A phenylalanine at the start of a β-strand, flanked by isoleucines, offered a greasy patch on the target, the T9SS C-terminal target domain-containing protein from Chryseotalea sanaruensis. The binder was a nanobody. All structures and binding outcomes here were computed, with no laboratory measurement behind them.

Target sequence: MTNARSLQITPDCDQFNVKVTVDQNNKVVLEVTGLKGKQLLHLVGNKGFAKQNISEEELNNLGKGSYVLIVIDQKGSENFCQKHVDFTIN

Starting nanobody: QVQLVESGGGVVQAGGSLRLSCAASGSTSNILIMAWYRQAPGNVRRLVAAINRRNGKANYEDSVRGRFTISRDNAENTVSLQMNSLKPEDTAIYYCNVPTYDPRADEITFSWGQGTQVTVSS

In silico complex, binder last:
């Protein structure tokens, strides 16, 4: 099951799947399948805040707000897949 | 490093049209994808449309499919967004976005423009 959105404009991304859930303790749980290269995480929050190359630990230290996690499978310098997942920290 | 400049925003009545443009400069030779995001008041920046620079394949958020058209001009390193049948819910700051490769970090990073405001009144 996945709650990520995909822009299918790069090849070979159909097997790359992402699911993000937030539990009752505000722990962000990231599930990634079909990763073929280097996993990168970029985060965009409301009010224009953005942080690139965050760790999974950093996802568990977020303040209240609405976020989009951009999960990248970097298969090469010009070959990557990306998925976008919305979540909220209450 | 790539610099991005958006233009073409403005105020328009519902049902109207606008054309946004984004010019890329700097280290543009390895741009594969150019994209438009938008951020409505109080919300996160969300992807609207993207285009593959090499083959011209485009895709769209469902809410704009059929109304918006993304296009590229590779000679000018420019991406445009033709927005037709505009609705009040399309009101947002629109941002150009380009994934770029940073060889020092061996990572894809995002370059963002400063944004251009689109306001659709009823």
């Amino acid at each position: 099951m996945t709650n990520a959105r995909s822009l299918q404009i790069t090849p070979d991304c159909d097997q790359f799947n992402v699911k993000v859930t937030v539990d009752q303790n505000n722990k962000v749980v990231l599930e990634v399948t079909g990763l073929k290269g280097k996993q990168l995480l970029h985060l965009v929050g409301n009010k224009g805040f953005a942080k690139q190359n965050i760790s999974e630990e950093e996802l568990n230290n977020l303040g209240k707000g609405s976020y989009v996690l951009i999960v990248i499978d970097q298969k090469g310098s010009e070959n990557f897949c990306q998925k976008h997942v919305d979540f909220t920290i209450n | 490093q790539v610099q991005l400049v958006e233009s073409g925003g403005g105020v328009v009545q519902a049902g109207g049209s606008l054309r946004l443009s984004c010019a890329a400069s700097g280290s543009t030779s390895n741009i594969l994808i150019m994209a438009w995001y938008r951020q409505a008041p109080g919300n996160v920046r969300r992807l609207v449309a993207a285009i593959n620079r090499r083959n011209g394949k485009a895709n769209y958020e469902d809410s704009v499919r059929g109304r918006f058209t993304i296009s590229r001009d590779n000679a000018e390193n420019t991406v445009s967004l033709q927005m037709n049948s505009l609705k009040p819910e399309d009101t947002a700051i629109y941002y150009c976005n380009v994934p770029t490769y940073d060889p020092r970090a061996d990572e894809i990073t995002f370059s963002w423009g400063q944004g251009t405001q689109v306001t659709v009144s009823s």

Numbering runs sequentially along each chain, without an antibody scheme. Initially, binder I33, P99 and I108 surrounded that phenylalanine, target F80, while the CDR3 backbone hydrogen-bonded to target K38, H42, Q52 and Q74. Every substitution was made in the binder, on the best design so far, called the parent.

The first trial combined R54N in CDR2 with P99W and I108F in CDR3, and was predicted to destabilize the complex severely. R54 had formed a salt bridge with target E78, and the other two had touched F80. No reliable binding arrangement emerged, so charge loss and crowding remained only suspects.

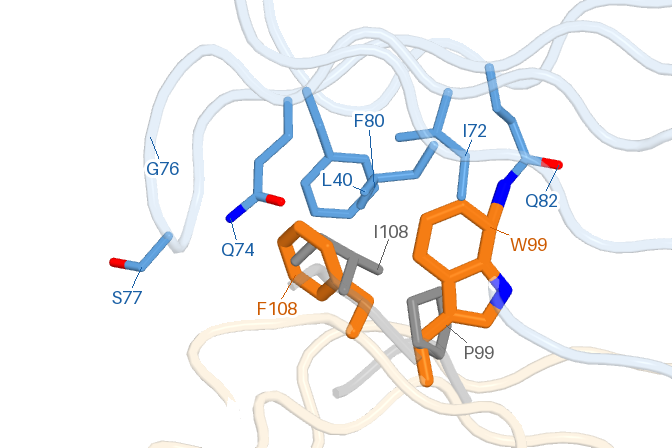
I108F and P99W near target L40, I72, Q74 and F80, with old side chains gray, new ones orange and target residues blue. Here and below, any dashes link polar atoms that lie close in one sampled model; the description keeps to bonds found in a majority of the models.

With K57R in CDR2 and T109V in CDR3, the nanobody was predicted to bind more tightly, and this became the parent. Arginine lay against target I9 as lysine had, and valine, like threonine, only grazed target H42 and Q52. These contacts did not explain the gain.

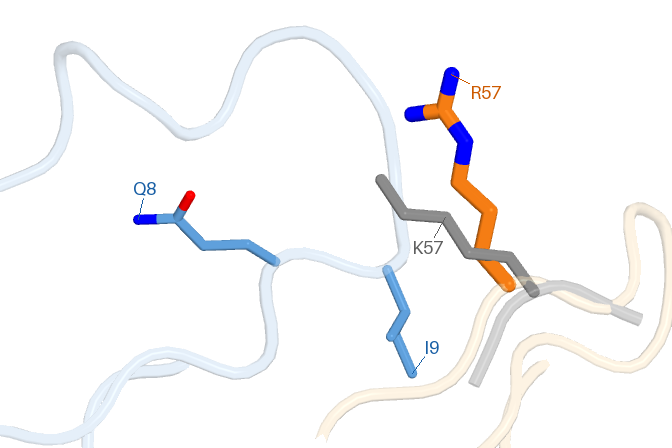
K57R beside target Q8 and I9.

L32I in CDR1, together with Y101N and F110G in CDR3, was computed to be strongly unfavorable. L32 had touched target E78 and F80, Y101 target S77, and F110 target H42, I70 and I72. The variant could not be placed with confidence, perhaps because two aromatic rings were removed at once.

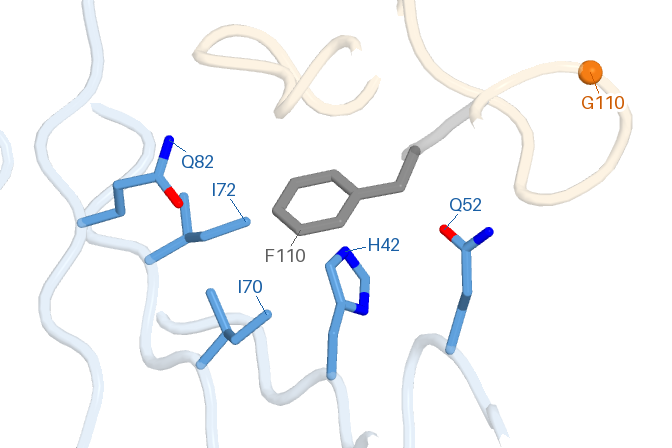
F110G near target H42, I70 and I72, with the variant overlaid on the earlier design's pose.

Pairing I33H in CDR1 with E107T in CDR3 left predicted binding about the same, and the parent stayed. Histidine kept isoleucine's contacts with target I9 and F80. Threonine gave up the salt bridge to target K38, but binder D106 formed one instead, possibly compensating.

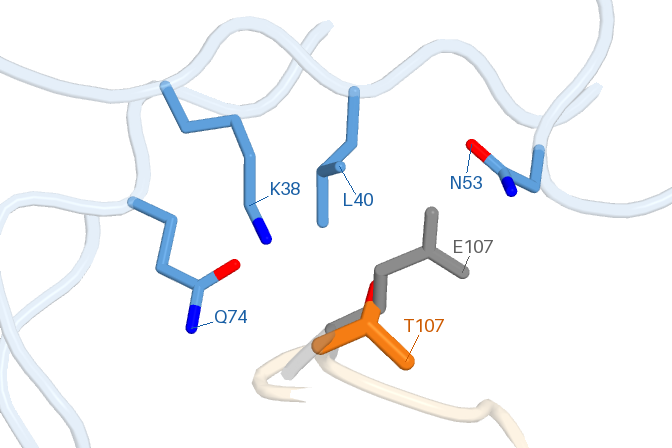
E107T beside target K38, L40 and N53.

I33Q alone was predicted to stabilize the complex and was carried forward. Glutamine let go of target I9, stayed against F80 and added a hydrogen bond to Q82, while binder W112 gained contact with target V44. Its methylenes could cover the ring while its amide reached a polar neighbor, a likely advantage over isoleucine.

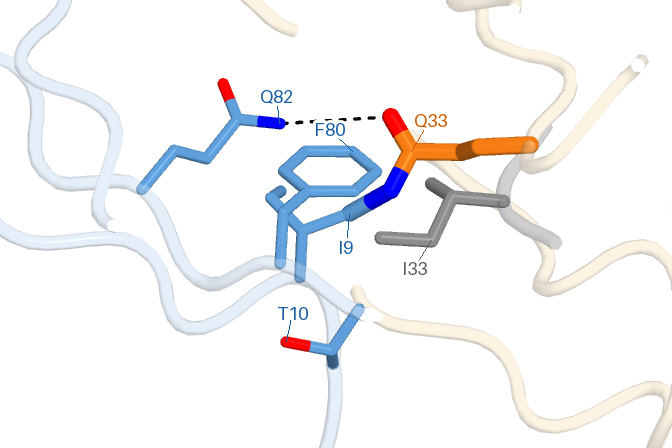
I33Q among target I9, F80 and Q82.

The next trial, F110Y, was predicted to bind far more weakly. Tyrosine retained the packing on target H42, I70 and I72 and even hydrogen-bonded to Q82, although binder framework residue V44 lost contact with target V44 and G45. Burying a hydroxyl beside isoleucines may have cost more than the new bond repaid.

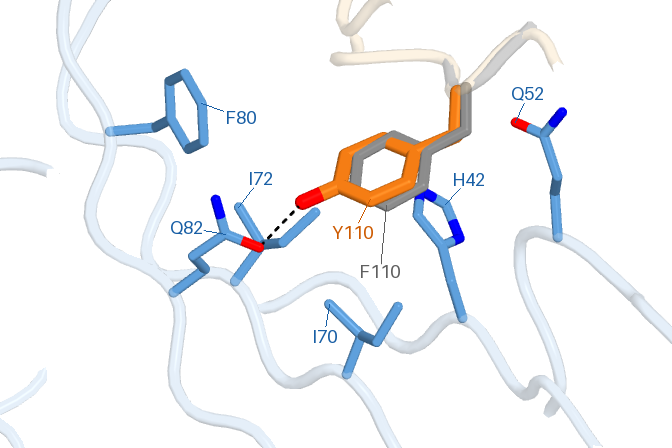
F110Y near target H42, I70, I72 and Q82.

L32E was computed to be unfavorable. Leucine had rested on target E78 and F80, whereas glutamate lost the ring and brought its negative charge close to E78. Repulsion and reduced hydrophobic contact were both plausible causes.

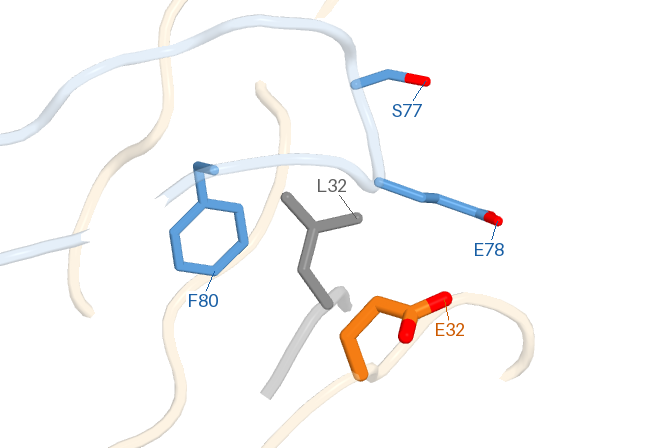
L32E beside target E78 and F80.

Combining Y101W with F110L was predicted to destabilize the complex. Tryptophan still lay on target S77, but leucine reached only H42 and I70, missing I72. The salt bridge from binder E107 to target K38 also disappeared. Neither substitution could be blamed separately.

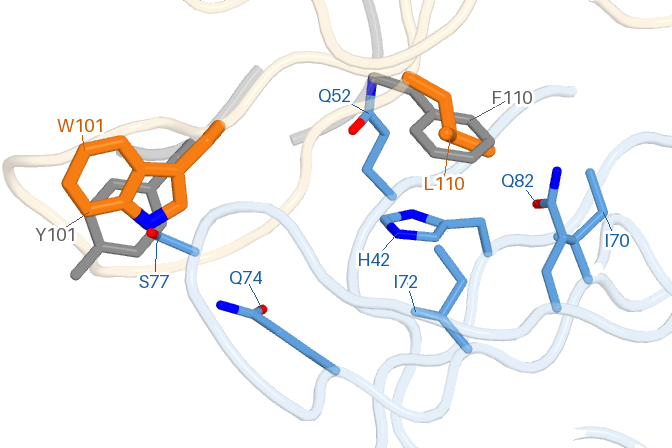
F110L and Y101W with target H42, I70, I72 and S77.

R57N, P99A and E107L together were computed to be favorable, giving a new parent. R57, by then touching target P11 and paired with D12, became an asparagine that merely brushed I9. Alanine kept proline's contact with F80. Leucine packed on target L40 and N53, and binder D106 took over the salt bridge to K38 from E107. Leucine against leucine was a sensible match, though its share of the gain was not isolated.

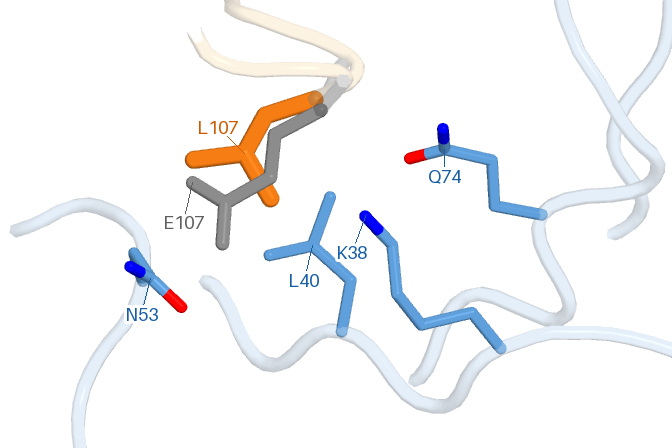
E107L beside target K38, L40 and N53.

Three CDR3 substitutions, Y101Q, A105E and V109N, were predicted to weaken binding greatly. Q101 stayed on target S77 and gained a hydrogen bond to Q74, N109 gained one to N53, and E105, like alanine, hardly reached K38. Meanwhile, binder D106 lost its backbone bond to Q74 and L107 left target L40. The new polar contacts may have come at the expense of the loop's fit.

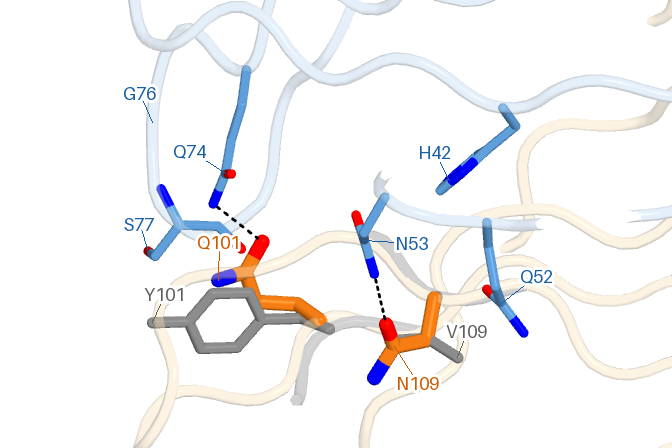
Y101Q and V109N near target N53, Q74 and S77.

The variant carrying N59S in CDR2 and Y101K was predicted to bind more weakly. Serine preserved the contact with target L7, while lysine traded packing on S77 for a hydrogen bond to the G76 backbone. Binder D106 lost its salt bridge and both backbone bonds, suggesting that this stretch of CDR3 had loosened.

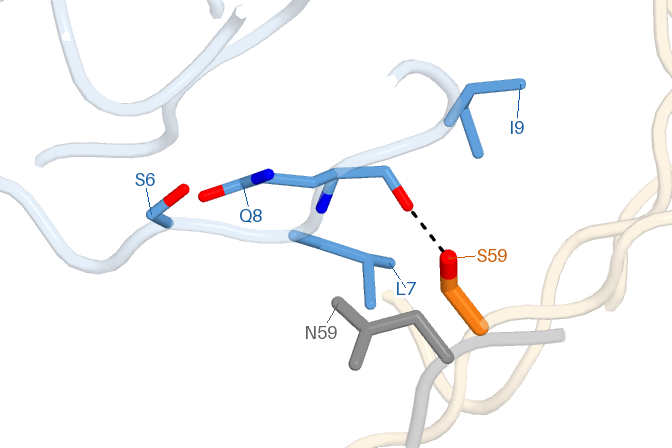
N59S beside target L7, Q8 and I9.

For L107N with I108Y, the computed effect was highly unfavorable. Asparagine kept target L40 but lost N53. Tyrosine touched more of the target than isoleucine had, bonding to the backbone of G76 and N79, yet the backbone bond from position 108 to Q74 vanished. Accommodating the ring may have shifted the binder's main chain.

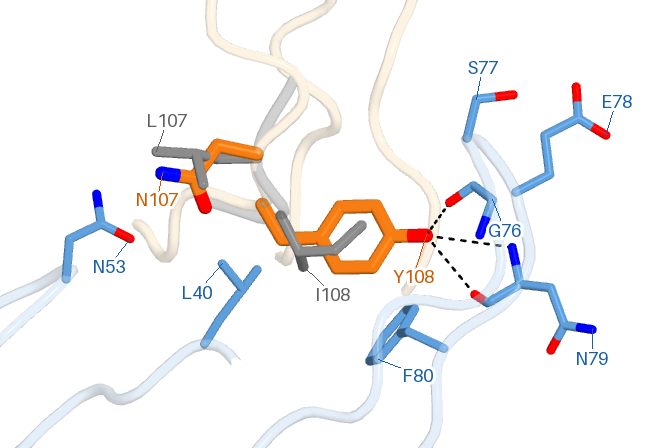
I108Y and L107N with target L40, N53, G76, N79 and F80.

D106L by itself was predicted to destabilize the complex drastically. Aspartate had supplied the salt bridge to target K38 and backbone bonds to K38 and Q74. The nanobody now adopted a different pose, with leucine on F80 and its backbone bonded to H42. This suggested that the aspartate helped hold CDR3 in register.

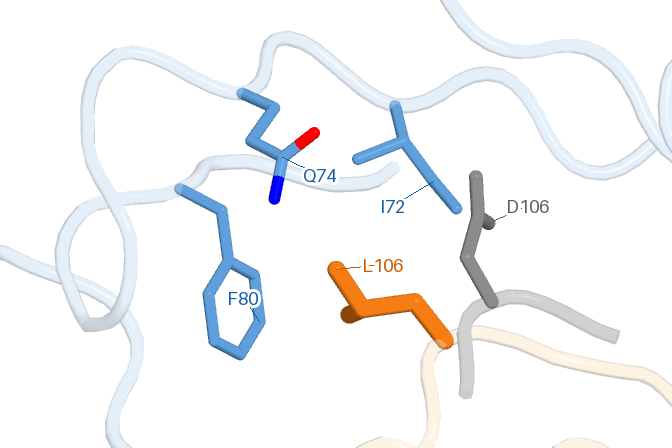
D106L near target I72, Q74 and F80, with the old binder overlaid on the new pose.

A trial of R54K, Y101F and F110L produced no appreciable change in predicted binding, so the parent was retained. Lysine kept the salt bridge to target E78, and phenylalanine stayed on S77. L110 again missed I72, and binder V44 lost several contacts, but binder Y37 gained interactions with target I70, Q82 and H84, which may have offset those losses.

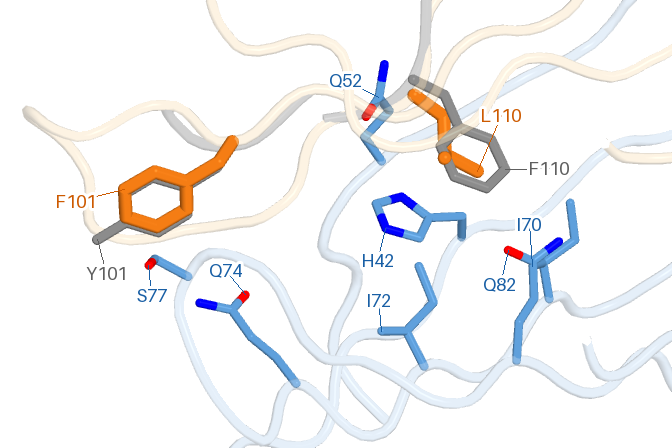
F110L and Y101F with target H42, I70, I72 and S77.

L32T plus D106Y was predicted to bind much more weakly. Threonine touched target E78 but no longer F80, and tyrosine kept only the backbone bond to Q74, losing both links to K38. Either could have hurt, since single substitutions at both positions had already been computed to be unfavorable.

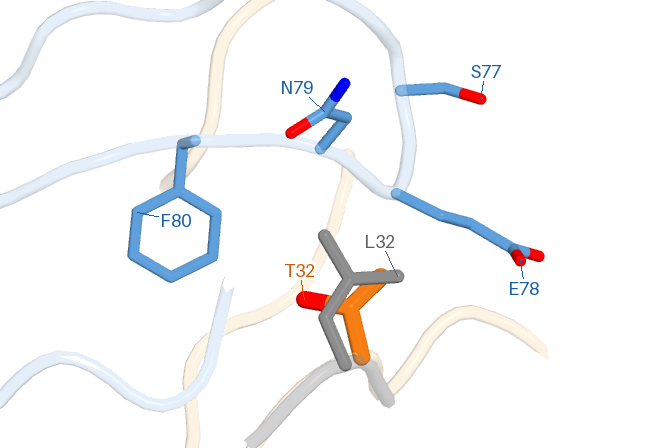
L32T beside target E78 and F80.

On its own, Y101L was computed to be unfavorable. Leucine still touched target S77, but binder A99 lost F80 and L107 lost N53. The ring may have supported the surrounding loop, although the earlier tryptophan variant cautioned against assuming that any aromatic would do.

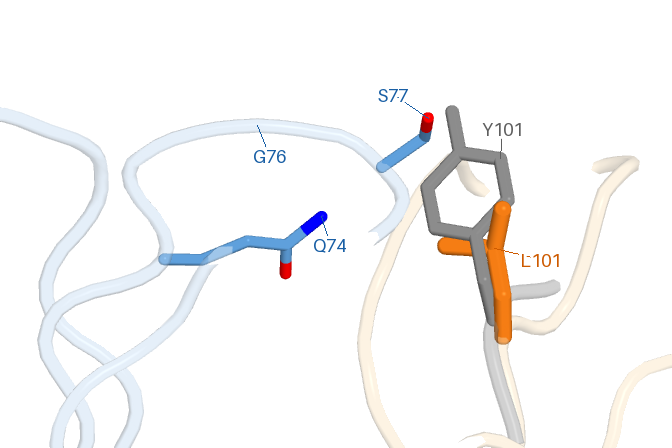
Y101L near target Q74, G76 and S77.

The combination of N52F in CDR2, Y101L and I108F was predicted to destabilize the complex sharply. F52 extended asparagine's contact with target I9 to T10, P11 and F80, and L101 remained on S77. F108 packed on I72 and F80 but lacked both of isoleucine's backbone bonds, to H42 and Q74. Extra hydrophobic surface apparently could not make up for the disturbed loop.

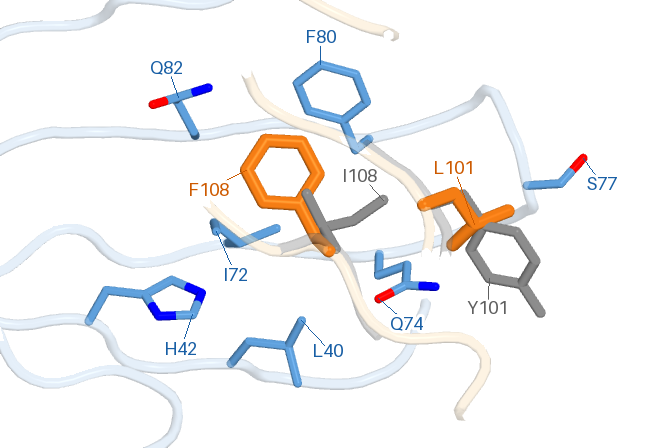
I108F and Y101L with target H42, I72, Q74, S77 and F80.

L107M with I108R was computed to be very unfavorable. Methionine matched leucine's contacts with target L40 and N53. Arginine kept both backbone bonds and hydrogen-bonded to target Q82, while binder Q33 lost its own bond to that residue. Competition for Q82, or a charge beside hydrophobic I72 and F80, might explain the penalty.

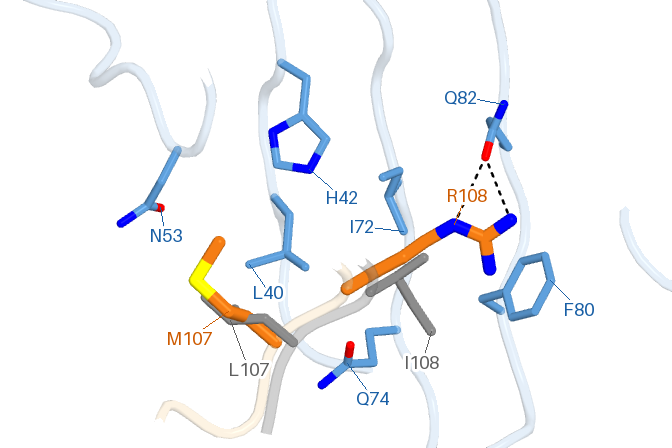
I108R and L107M with target L40, N53, I72, F80 and Q82.

With Q33M, A50L in CDR2 and N59H, the nanobody was predicted to bind more weakly. Methionine touched target I9 and F80 but lost the hydrogen bond to Q82. L50 reached target L7, where alanine had made no steady contact, and H59 stayed on L7. Losing the amide was a plausible cause, given the earlier I33Q result.

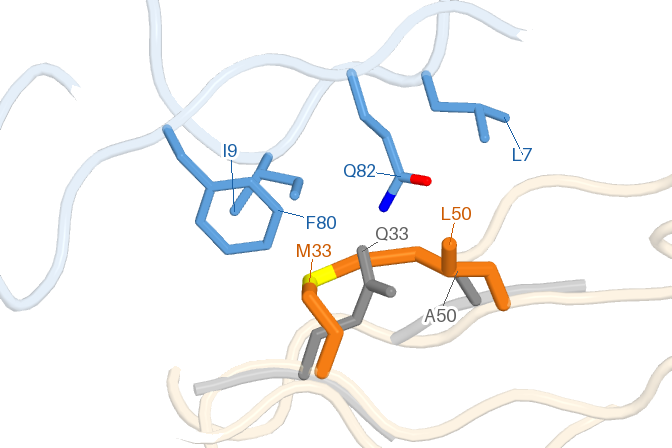
Q33M and A50L with target L7, I9, F80 and Q82.

The best design overall was therefore the parent established by R57N, P99A and E107L. It differed from the start by I33Q, K57N, P99A, E107L and T109V, and was predicted to bind far more tightly, with a confidently modelled interface.

Final nanobody: QVQLVESGGGVVQAGGSLRLSCAASGSTSNILQMAWYRQAPGNVRRLVAAINRRNGNANYEDSVRGRFTISRDNAENTVSLQMNSLKPEDTAIYYCNVATYDPRADLIVFSWGQGTQVTVSS

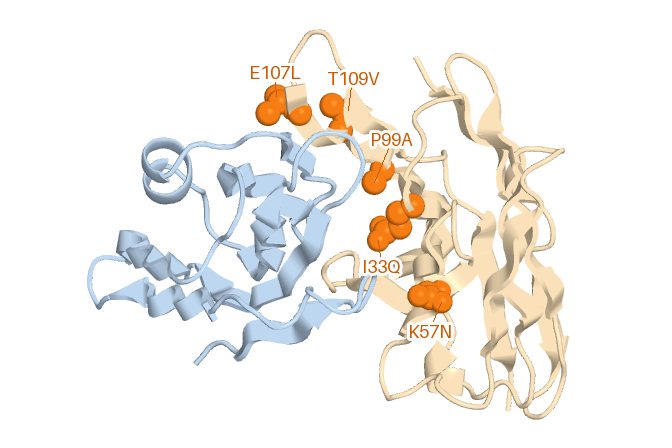
The final complex, with the target pale blue, the binder pale orange and side chains that differ from the start as orange spheres.

Taken together, the predictions favored a CDR3 whose backbone stayed bonded to target K38, H42, Q52 and Q74. Its side chains worked best as aspartate at 106 facing K38, isoleucine at 108 against F80, and phenylalanine at 110 over H42, I70 and I72. Leucine at 107 suited target L40, and tyrosine or possibly phenylalanine at 101 suited S77, though L107 and F101 appeared only in combinations.

Around target F80, they favored hydrophobic leucine at binder 32, a small residue at 99, and glutamine at 33 to reach Q82. The best design also kept a positive charge at 54 opposite target E78, and framework contacts from binder V44, R46 and L47 to target Y67, D86 and L7, respectively.

The things to avoid were an acid at 32, loss of the aspartate at 106, a hydroxyl on the ring at 110 and, judging from combined substitutions, aromatic or charged side chains at 108. Added side-chain hydrogen bonds did not guarantee tighter predicted binding, especially when existing CDR3 backbone bonds were lost.